The target was inactive ribonuclease-like protein 9 from placental mammals, with this sequence: MLLTAHPLLLLLLLLQSLKPLQFFREESNFYLPPDVEEEFEDYVEEVLGTGATRPPTKEKFIRFTIIQPGRPLLDNYYCTDTIKDRNVHHRFKCVKEHYFLLTPYDELKQSCRHRYVQCKNGVRKCNMSKNLVEGLYCKLIAGTQMPECTFESTYKRGYAFITCQWEDRIQELVPDNVDDISMPTENEIESDDYILPEPIDPSEDDLGWSVSPSPL

The starting design was a 91-residue minibinder: MSIIERLYAEMIEKMIKLKELLDEVRRKGRISTDDKQRILRTIDEARQLLSELAKREPEITPEIQRAFLKKFLEISQDVFAKYYEQKRREQ

Backbone model:
């Protein structure tokens, strides 16, 4: 059996051929940039551990979701570029859909204290943002693996529907995912807490405000 | 060819691919986001093959798998460092 003796040693010897200039120093000045080191530790935990057992942290949610003013929201390449630049994926698989929000994080976080509403899929509970937000809906139209993922970018204006989770490390309830950007249904309109933009309300009971699997 | 031999051959192929990606980027002197992602994806594919080998080779422990992943990132370090330096300049 040619490969039975020391497979680890064979692989290590093959790894030696990958380093272009091998001045063997006893002390390696191996440093990853902080951003790469964080990605590496997250990656190792995800693929070598039990998988993602906790929601994204505050910093990861901000990186994946919160965009700043500057680039036009009608730019057709916005989603493709930004998903790539912010490393939005699971194990390099193209996400099927994704949301970006043009909103201050602290305003969005306040939504975690509001009443629960039904998410688009109907299974989970969501929090609706207090104010209208602008953002992007990204839908995969080509590719299977990063960086070869192409998205359709769609401008959205509406209330953000988010999920929130308790983050023990900072002792705060924080957003962990965006479920939808839409105008409220009949159920959300019945909330007594805030004034909604009334003229955009869809037909209240014609197709149903949605007993469907929509996240509301 | 046995399943184990096939997995080792695929592993060698991914390591050669990683070398080719790193050499090309070092030669160009610029690193795109696409290059970074292709390098990391190739490392992940090699890690997945090592995981499949570990199912059949008890000597390949989780600690050894993690050590290989760390080594793959270590040999790519100069490329990643340059990528993030370029990103800071372009802001």
């Amino acid at each position: 059996m040619l490969l039975t003796a020391h497979p680890l040693l064979l692989l290590l010897l093959l790894l030696q051929s990958l380093k272009p200039l091998q001045f063997f120093r006893e002390e390696s000045n191996f440093y990853l940039p902080p951003d790469v080191e964080e990605e590496f530790e997250d990656y190792v935990e995800e693929v070598l551990g039990t998988g993602a057992t906790r929601p994204p942290t505050k910093e990861k949610f901000i990186r994946f979701t919160i965009i700043q003013p500057g680039r036009p929201l009608l730019d057709n390449y916005y989603c493709t570029d930004t998903i790539k630049d912010r490393n939005v994926h699971h194990r390099f698989k193209c996400v099927k859909e994704h949301y970006f929000l043009l909103t201050p994080y602290d305003e969005l976080k306040q939504s975690c204290r509001h009443r629960y509403v039904q998410c688009k899929n109907g299974v989970r509970k969501c929090n609706m943002s207090k104010n209208l937000v602008e953002g992007l809906y990204c839908k995969l139209i080509a590719g299977t693996q990063m960086p070869e993922c192409t998205f359709e970018s769609t401008y959205k204006r509406g209330y953000a529907f988010i999920t929130c989770q308790w983050e023990d490390r900072i002792q705060e309830l924080v957003p962990d995912n965006v479920d939808d950007i839409s105008m409220p249904t009949e159920n959300e309109i019945e909330s007594d807490d805030y004034i909604l933009p009334e003229p955009i309300d869809p037909s209240e009971d014609d197709l149903g405000w949605s007993v469907s699997p929509s996240p509301l | 060819m046995s399943i184990i031999e096939r997995l080792y051959a695929e592993m060698i192929e991914k390591m050669i691919k990683l070398k080719e990606l790193l050499d090309e980027v070092r030669r160009k002197g610029r690193i795109s986001t696409d290059d970074k992602q292709r390098i990391l994806r190739t490392i992940d594919e090699a890690r997945q093959l090592l995981s499949e080998l570990a199912k059949r080779e008890p000597e390949i422990t989780p600690e050894i798998q993690r050590a290989f992943l760390k080594k793959f990132l270590e040999i790519s370090q100069d490329v990643f460092a340059k990528y993030y330096e370029q990103k800071r300049r372009e802001q």

The site combined a leucine-rich helix near the target's N-terminus, a helical stretch bearing F40 and Y43, and a mixed polar and nonpolar patch around K84, F92 and Q145 to E148. Binder helix 1 lay along the leucines, helix 2 faced the mixed patch, and helix 3 spanned the leucines and the F40 stretch. All structures and binding effects described here were computed, and none was measured.

The first variant, D34I/E74I, was a far poorer predicted binder than the start. Binder D34 in helix 2 had formed a salt bridge with target K84 and touched P147, while binder E74 in helix 3 had rested against target F30. The variant could not be placed reliably on the target. Losing the salt bridge was a plausible cause, but neither change was tested alone. The start remained the working design.

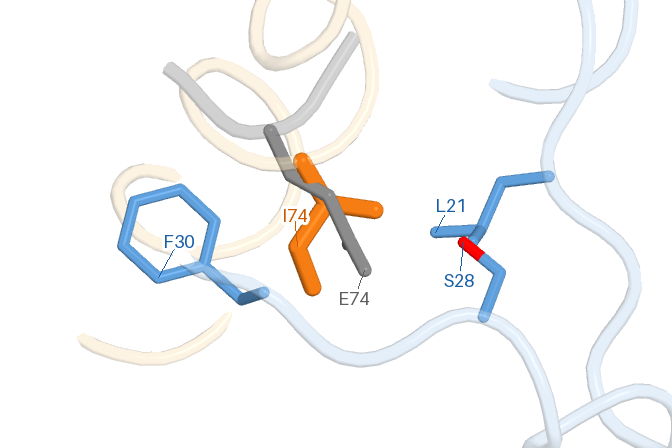
The E74I change near target L21, S28 and F30, with the old side chain in gray, the new one in orange and target residues in blue. Throughout, dashed lines are the polar contacts of just the one model drawn; the text goes by what most predictions agree on, which may be fewer bonds.

E59L was predicted to be neutral and was not kept. Neither glutamate nor leucine at this binder loop position made a lasting contact with the target, which probably explained the indifference.

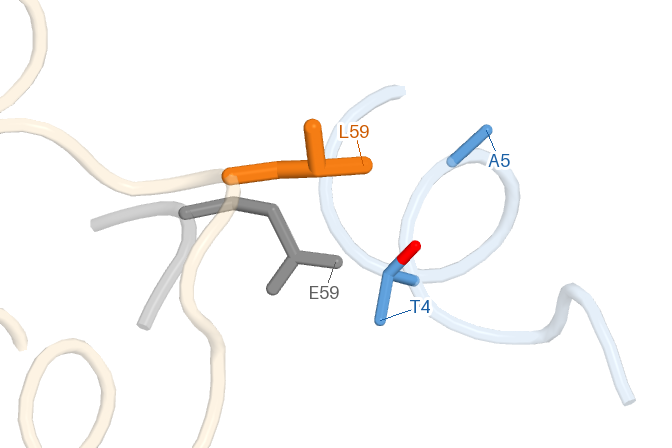
The E59L change with target T4 and A5.

With R41Y, computed binding went down sharply, and the change was dropped. Binder R41 in helix 2 had lain against target F92 and Q145, hydrogen-bonded to the M146 backbone and paired with E148. Tyrosine left the complex without a dependable arrangement. Its rigid, neutral ring presumably fitted poorly where a flexible, positively charged side chain had reached.

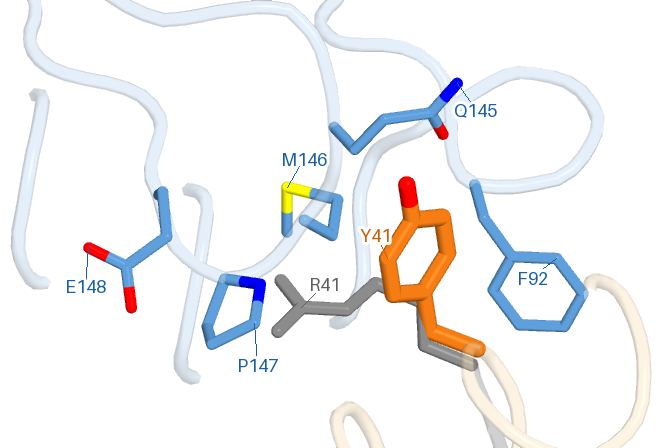
The R41Y change among target F92, Q145, M146, P147 and E148.

I12W left predicted affinity about the same and was set aside. Both side chains at this helix 1 position touched target L14, so the larger ring seemed to find room but no new partner.

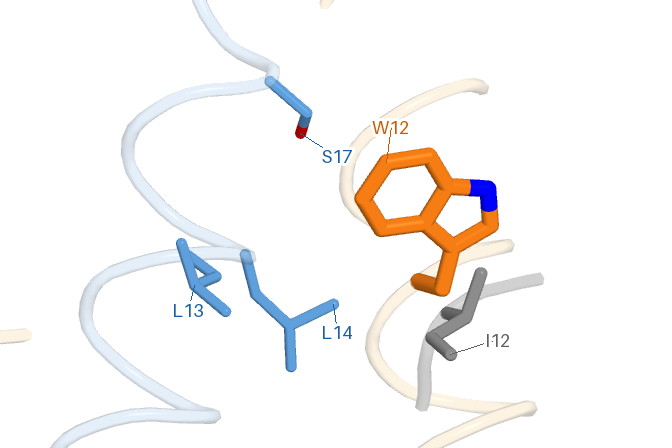
The I12W change beside target L13, L14 and S17.

F72I/Q77M, both in helix 3, was predicted to be tolerated without gain and was not adopted. Binder I72 kept the phenylalanine's contact with target L15 and added L18. Binder M77 exchanged contacts with target F30 and Y31, including a backbone hydrogen bond, for nonpolar ones with L32 and F40. The binder shifted and helix 1 changed partners, with gains and losses apparently cancelling.

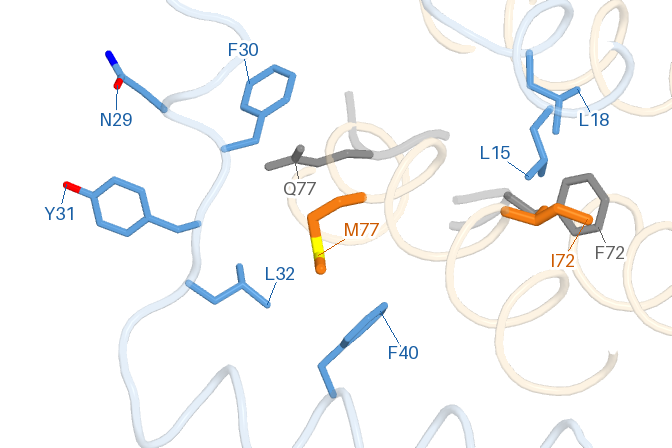
The F72I/Q77M changes with target L15, L18, F30, Y31, L32 and F40.

M15L was predicted to be strongly deleterious and was discarded. Binder M15 in helix 1 had nestled against target L14 and L15, and no convincing complex emerged without it. Since both side chains are hydrophobic, shape was the likely issue: branched leucine may not fit where slender methionine did.

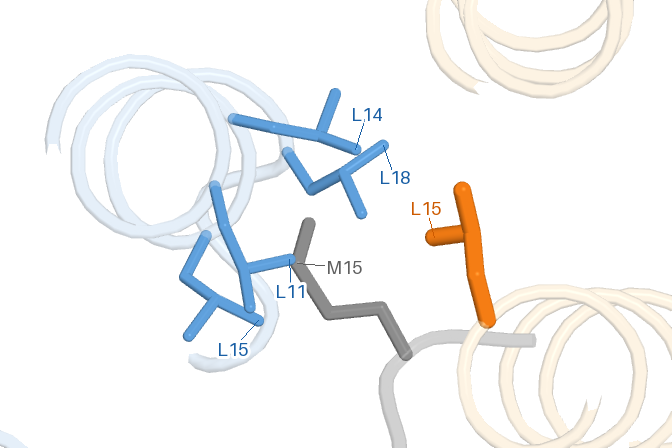
The M15L change among target L11, L14, L15 and L18.

Computed binding held steady with M11V, which was not carried forward. The shorter valine in helix 1 lost methionine's contact with target L11. Binder K71 meanwhile reached target L18 and hydrogen-bonded to its backbone, possibly compensating.

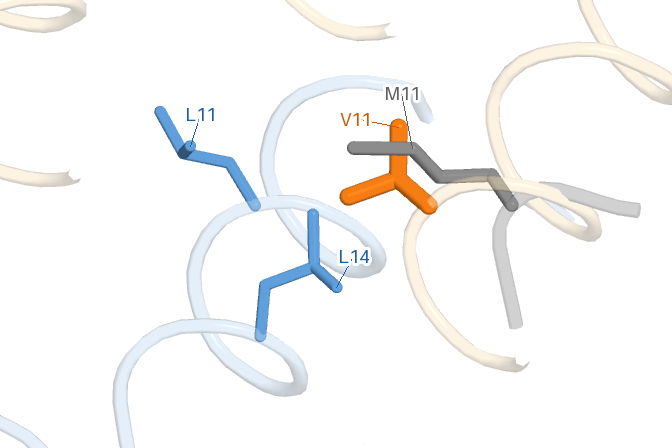
The M11V change near target L11 and L14.

F68L was predicted to be neutral, leaving the working design unchanged. Binder F68 in helix 3 had spanned target L8, L11, L12 and L15, whereas leucine reached only L11. The contacts did not explain why this shrinkage cost so little.

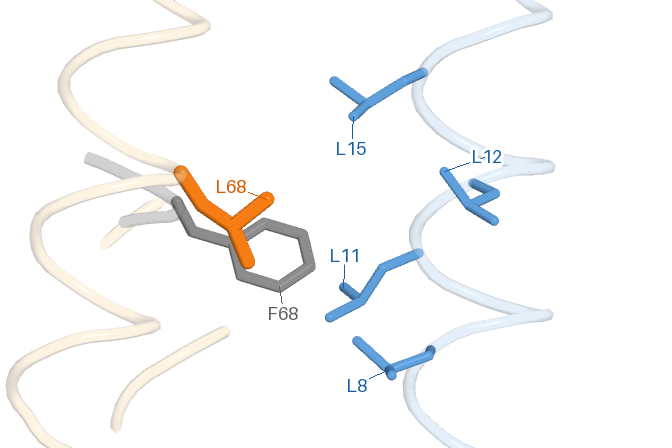
The F68L change facing target L8, L11, L12 and L15.

R26H was a far better predicted binder and became the working design. Binder R26 in helix 1 had no stable partner, while histidine lay against target K19 and F23. The binder also moved: its Y8 gained target L8, and its I12 traded target L14 for P7 and L11. A compact, largely neutral ring may have suited a neighboring lysine and phenylalanine better than a positive arginine did, although the repositioning could have mattered as much.

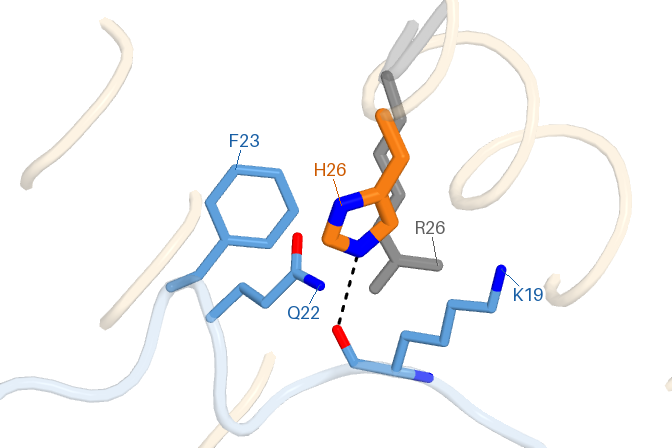
The R26H change with target K19, Q22 and F23, the old binder superimposed on the new pose.

Q77R left predicted affinity level with that of the new working design and was not kept. Binder Q77 now touched target F40. Arginine preserved that contact and added target L32, a hydrogen bond to the F30 backbone and a salt bridge with E37. The cost of desolvating and ordering a long charged side chain may have offset these additions.

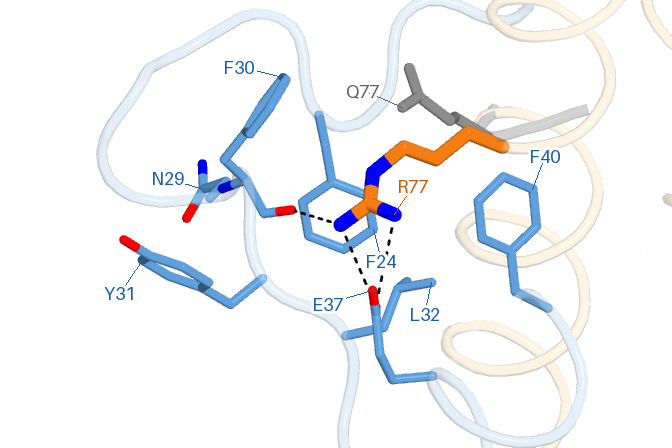
The Q77R change near target F30, L32, E37 and F40.

L40S was predicted to be severely damaging and was rejected. Binder L40 in helix 2 had sat against target Y43 and F92, linking two parts of the site. With serine, the binder's placement became uncertain, which suggested that a small polar group could not replace the hydrophobic cover over those rings.

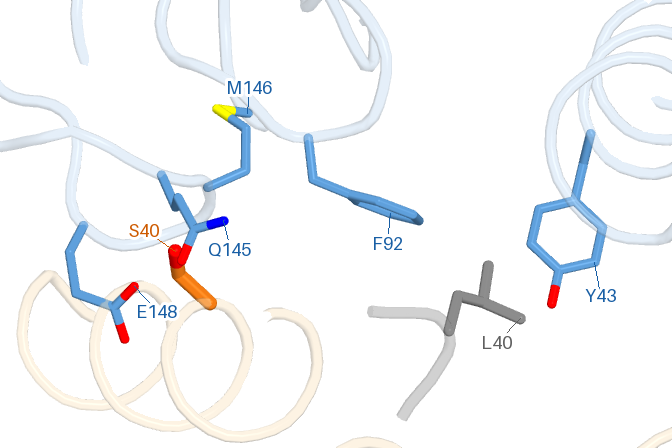
The L40S change near target Y43, F92 and M146, the variant superimposed on the earlier design's pose.

With Y84I, computed binding went up, and the change joined R26H in the working design. Binder Y84 in helix 3 had touched target V36 and hydrogen-bonded to E39. Isoleucine gave up that bond but met both P33 and V36, a nonpolar surface that plausibly suited it. Elsewhere, binder R88 reached target P33, and binder Q37 gained a hydrogen bond to target N87.

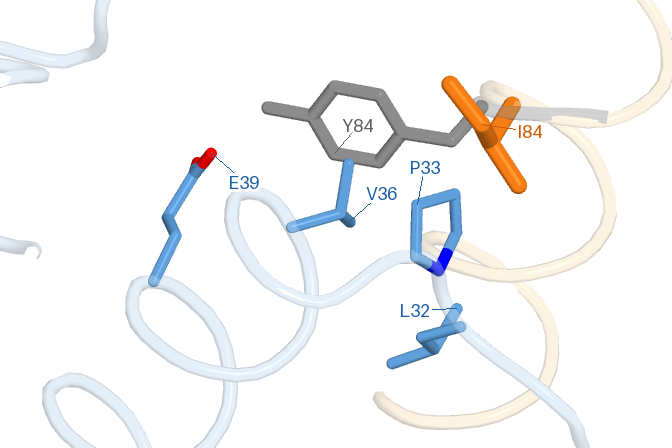
The Y84I change beside target L32, P33, V36 and E39.

Predicted affinity was much lower for I16S/H26F, and neither helix 1 change was retained. Serine lost the contact between binder I16 and target L14. Binder H26 had by then been touching target K19 and L21 and hydrogen-bonding to the P20 backbone. Phenylalanine, whose side chain cannot make that bond, met target F24 instead, and the binder shifted. Either change, or both, could have been responsible.

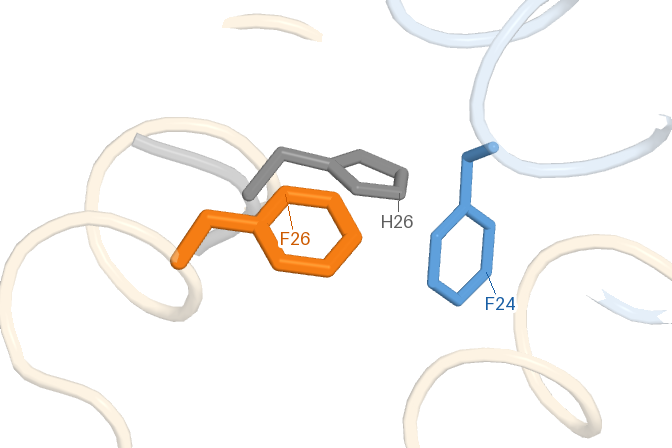
The H26F change with target F24, the old binder superimposed on the new pose.

Q37F/I84Y was predicted to be beneficial and became the working design. In helix 2, binder F37 gave up glutamine's hydrogen bonds to target N87 and the K84 backbone, but settled among K84, N87, H89, F92, M146 and P147. The restored binder Y84 lost target P33 and regained its hydrogen bond to E39. This reversal left Q37F as the only difference from the earlier R26H design, so the predicted gain over that design belonged to F37, probably because its ring filled the pocket more fully. Isoleucine at binder position 84 was never tested alongside F37.

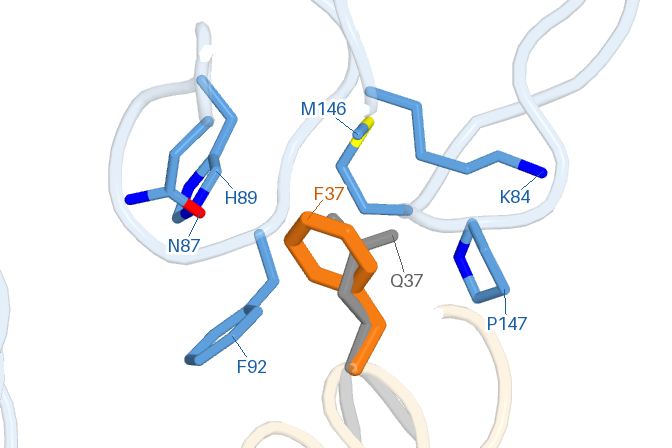
The Q37F change among target K84, N87, H89, F92, M146 and P147.

R38L made no appreciable difference to computed binding and was left out. Leucine at this helix 2 position kept the contact with target P147 but lost the salt bridge to E148. That bridge may have been dispensable because binder R41 also paired with target E148.

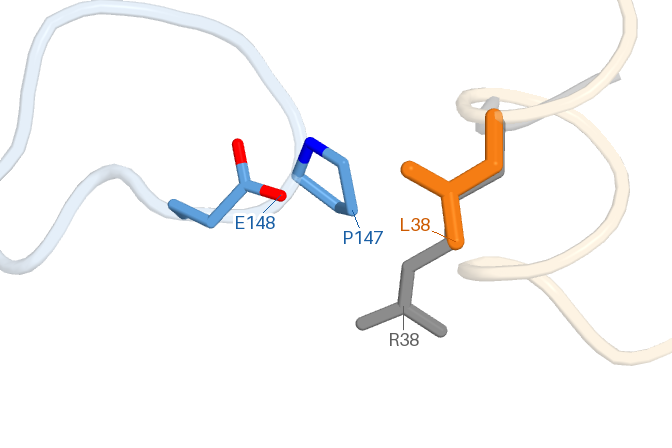
The R38L change beside target P147 and E148.

R41E/E74N was a poorer predicted binder and was not adopted. Binder E41 still touched target F92 and Q145 and gained a hydrogen bond to Q145, but lost the M146 backbone bond and the E148 salt bridge. Binder position 74 had no persistent contact before or after. Placing a negative charge near target E148 was therefore the likelier cause, though the two changes were not separated.

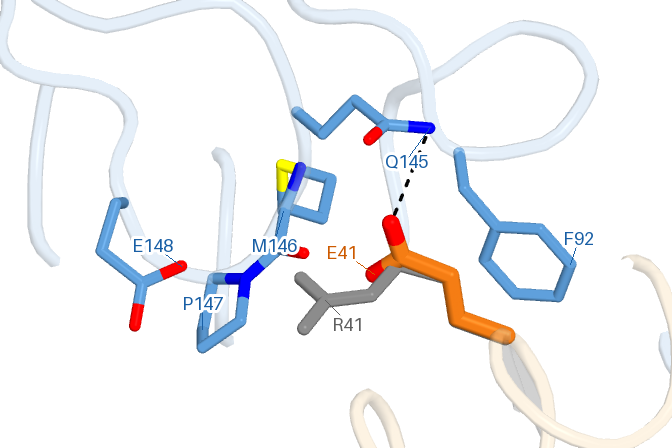
The R41E change among target F92, Q145, M146, P147 and E148.

The best design overall was R26H/Q37F, a far better predicted binder than the start, with a confidently modelled interface and this sequence: MSIIERLYAEMIEKMIKLKELLDEVHRKGRISTDDKFRILRTIDEARQLLSELAKREPEITPEIQRAFLKKFLEISQDVFAKYYEQKRREQ

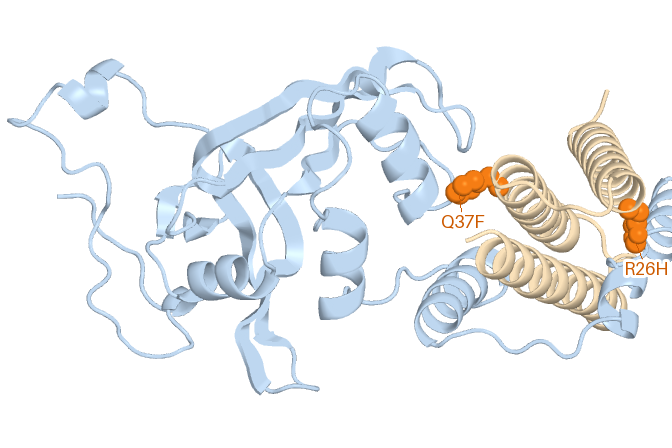
The whole final complex, with the target in pale blue, the binder in pale orange and the side chains changed by R26H/Q37F as orange spheres.

For this target, the predictions favored a binder anchored through helices 1 and 2. In helix 2, they favored an aromatic ring at position 37 for the pocket around target H89 and F92, hydrophobic leucine at 40 against target Y43 and F92, and arginine at 41 to reach target M146 and E148. In helix 1, they favored flexible methionine at 15 against the target's leucines and histidine at 26 beside the target loop around L21. Binder positions 11, 12, 38, 59, 68, 72 and 77 accepted the replacements tried without predicted gain, even when contacts were added, while position 84 preferred isoleucine to tyrosine before F37 was present. The predictions argued against M15L, L40S and R41Y individually, and against D34I/E74I, I16S/H26F and R41E/E74N as pairs, which made keeping the binder's acidic D34 and hydrophobic I16 the cautious choice.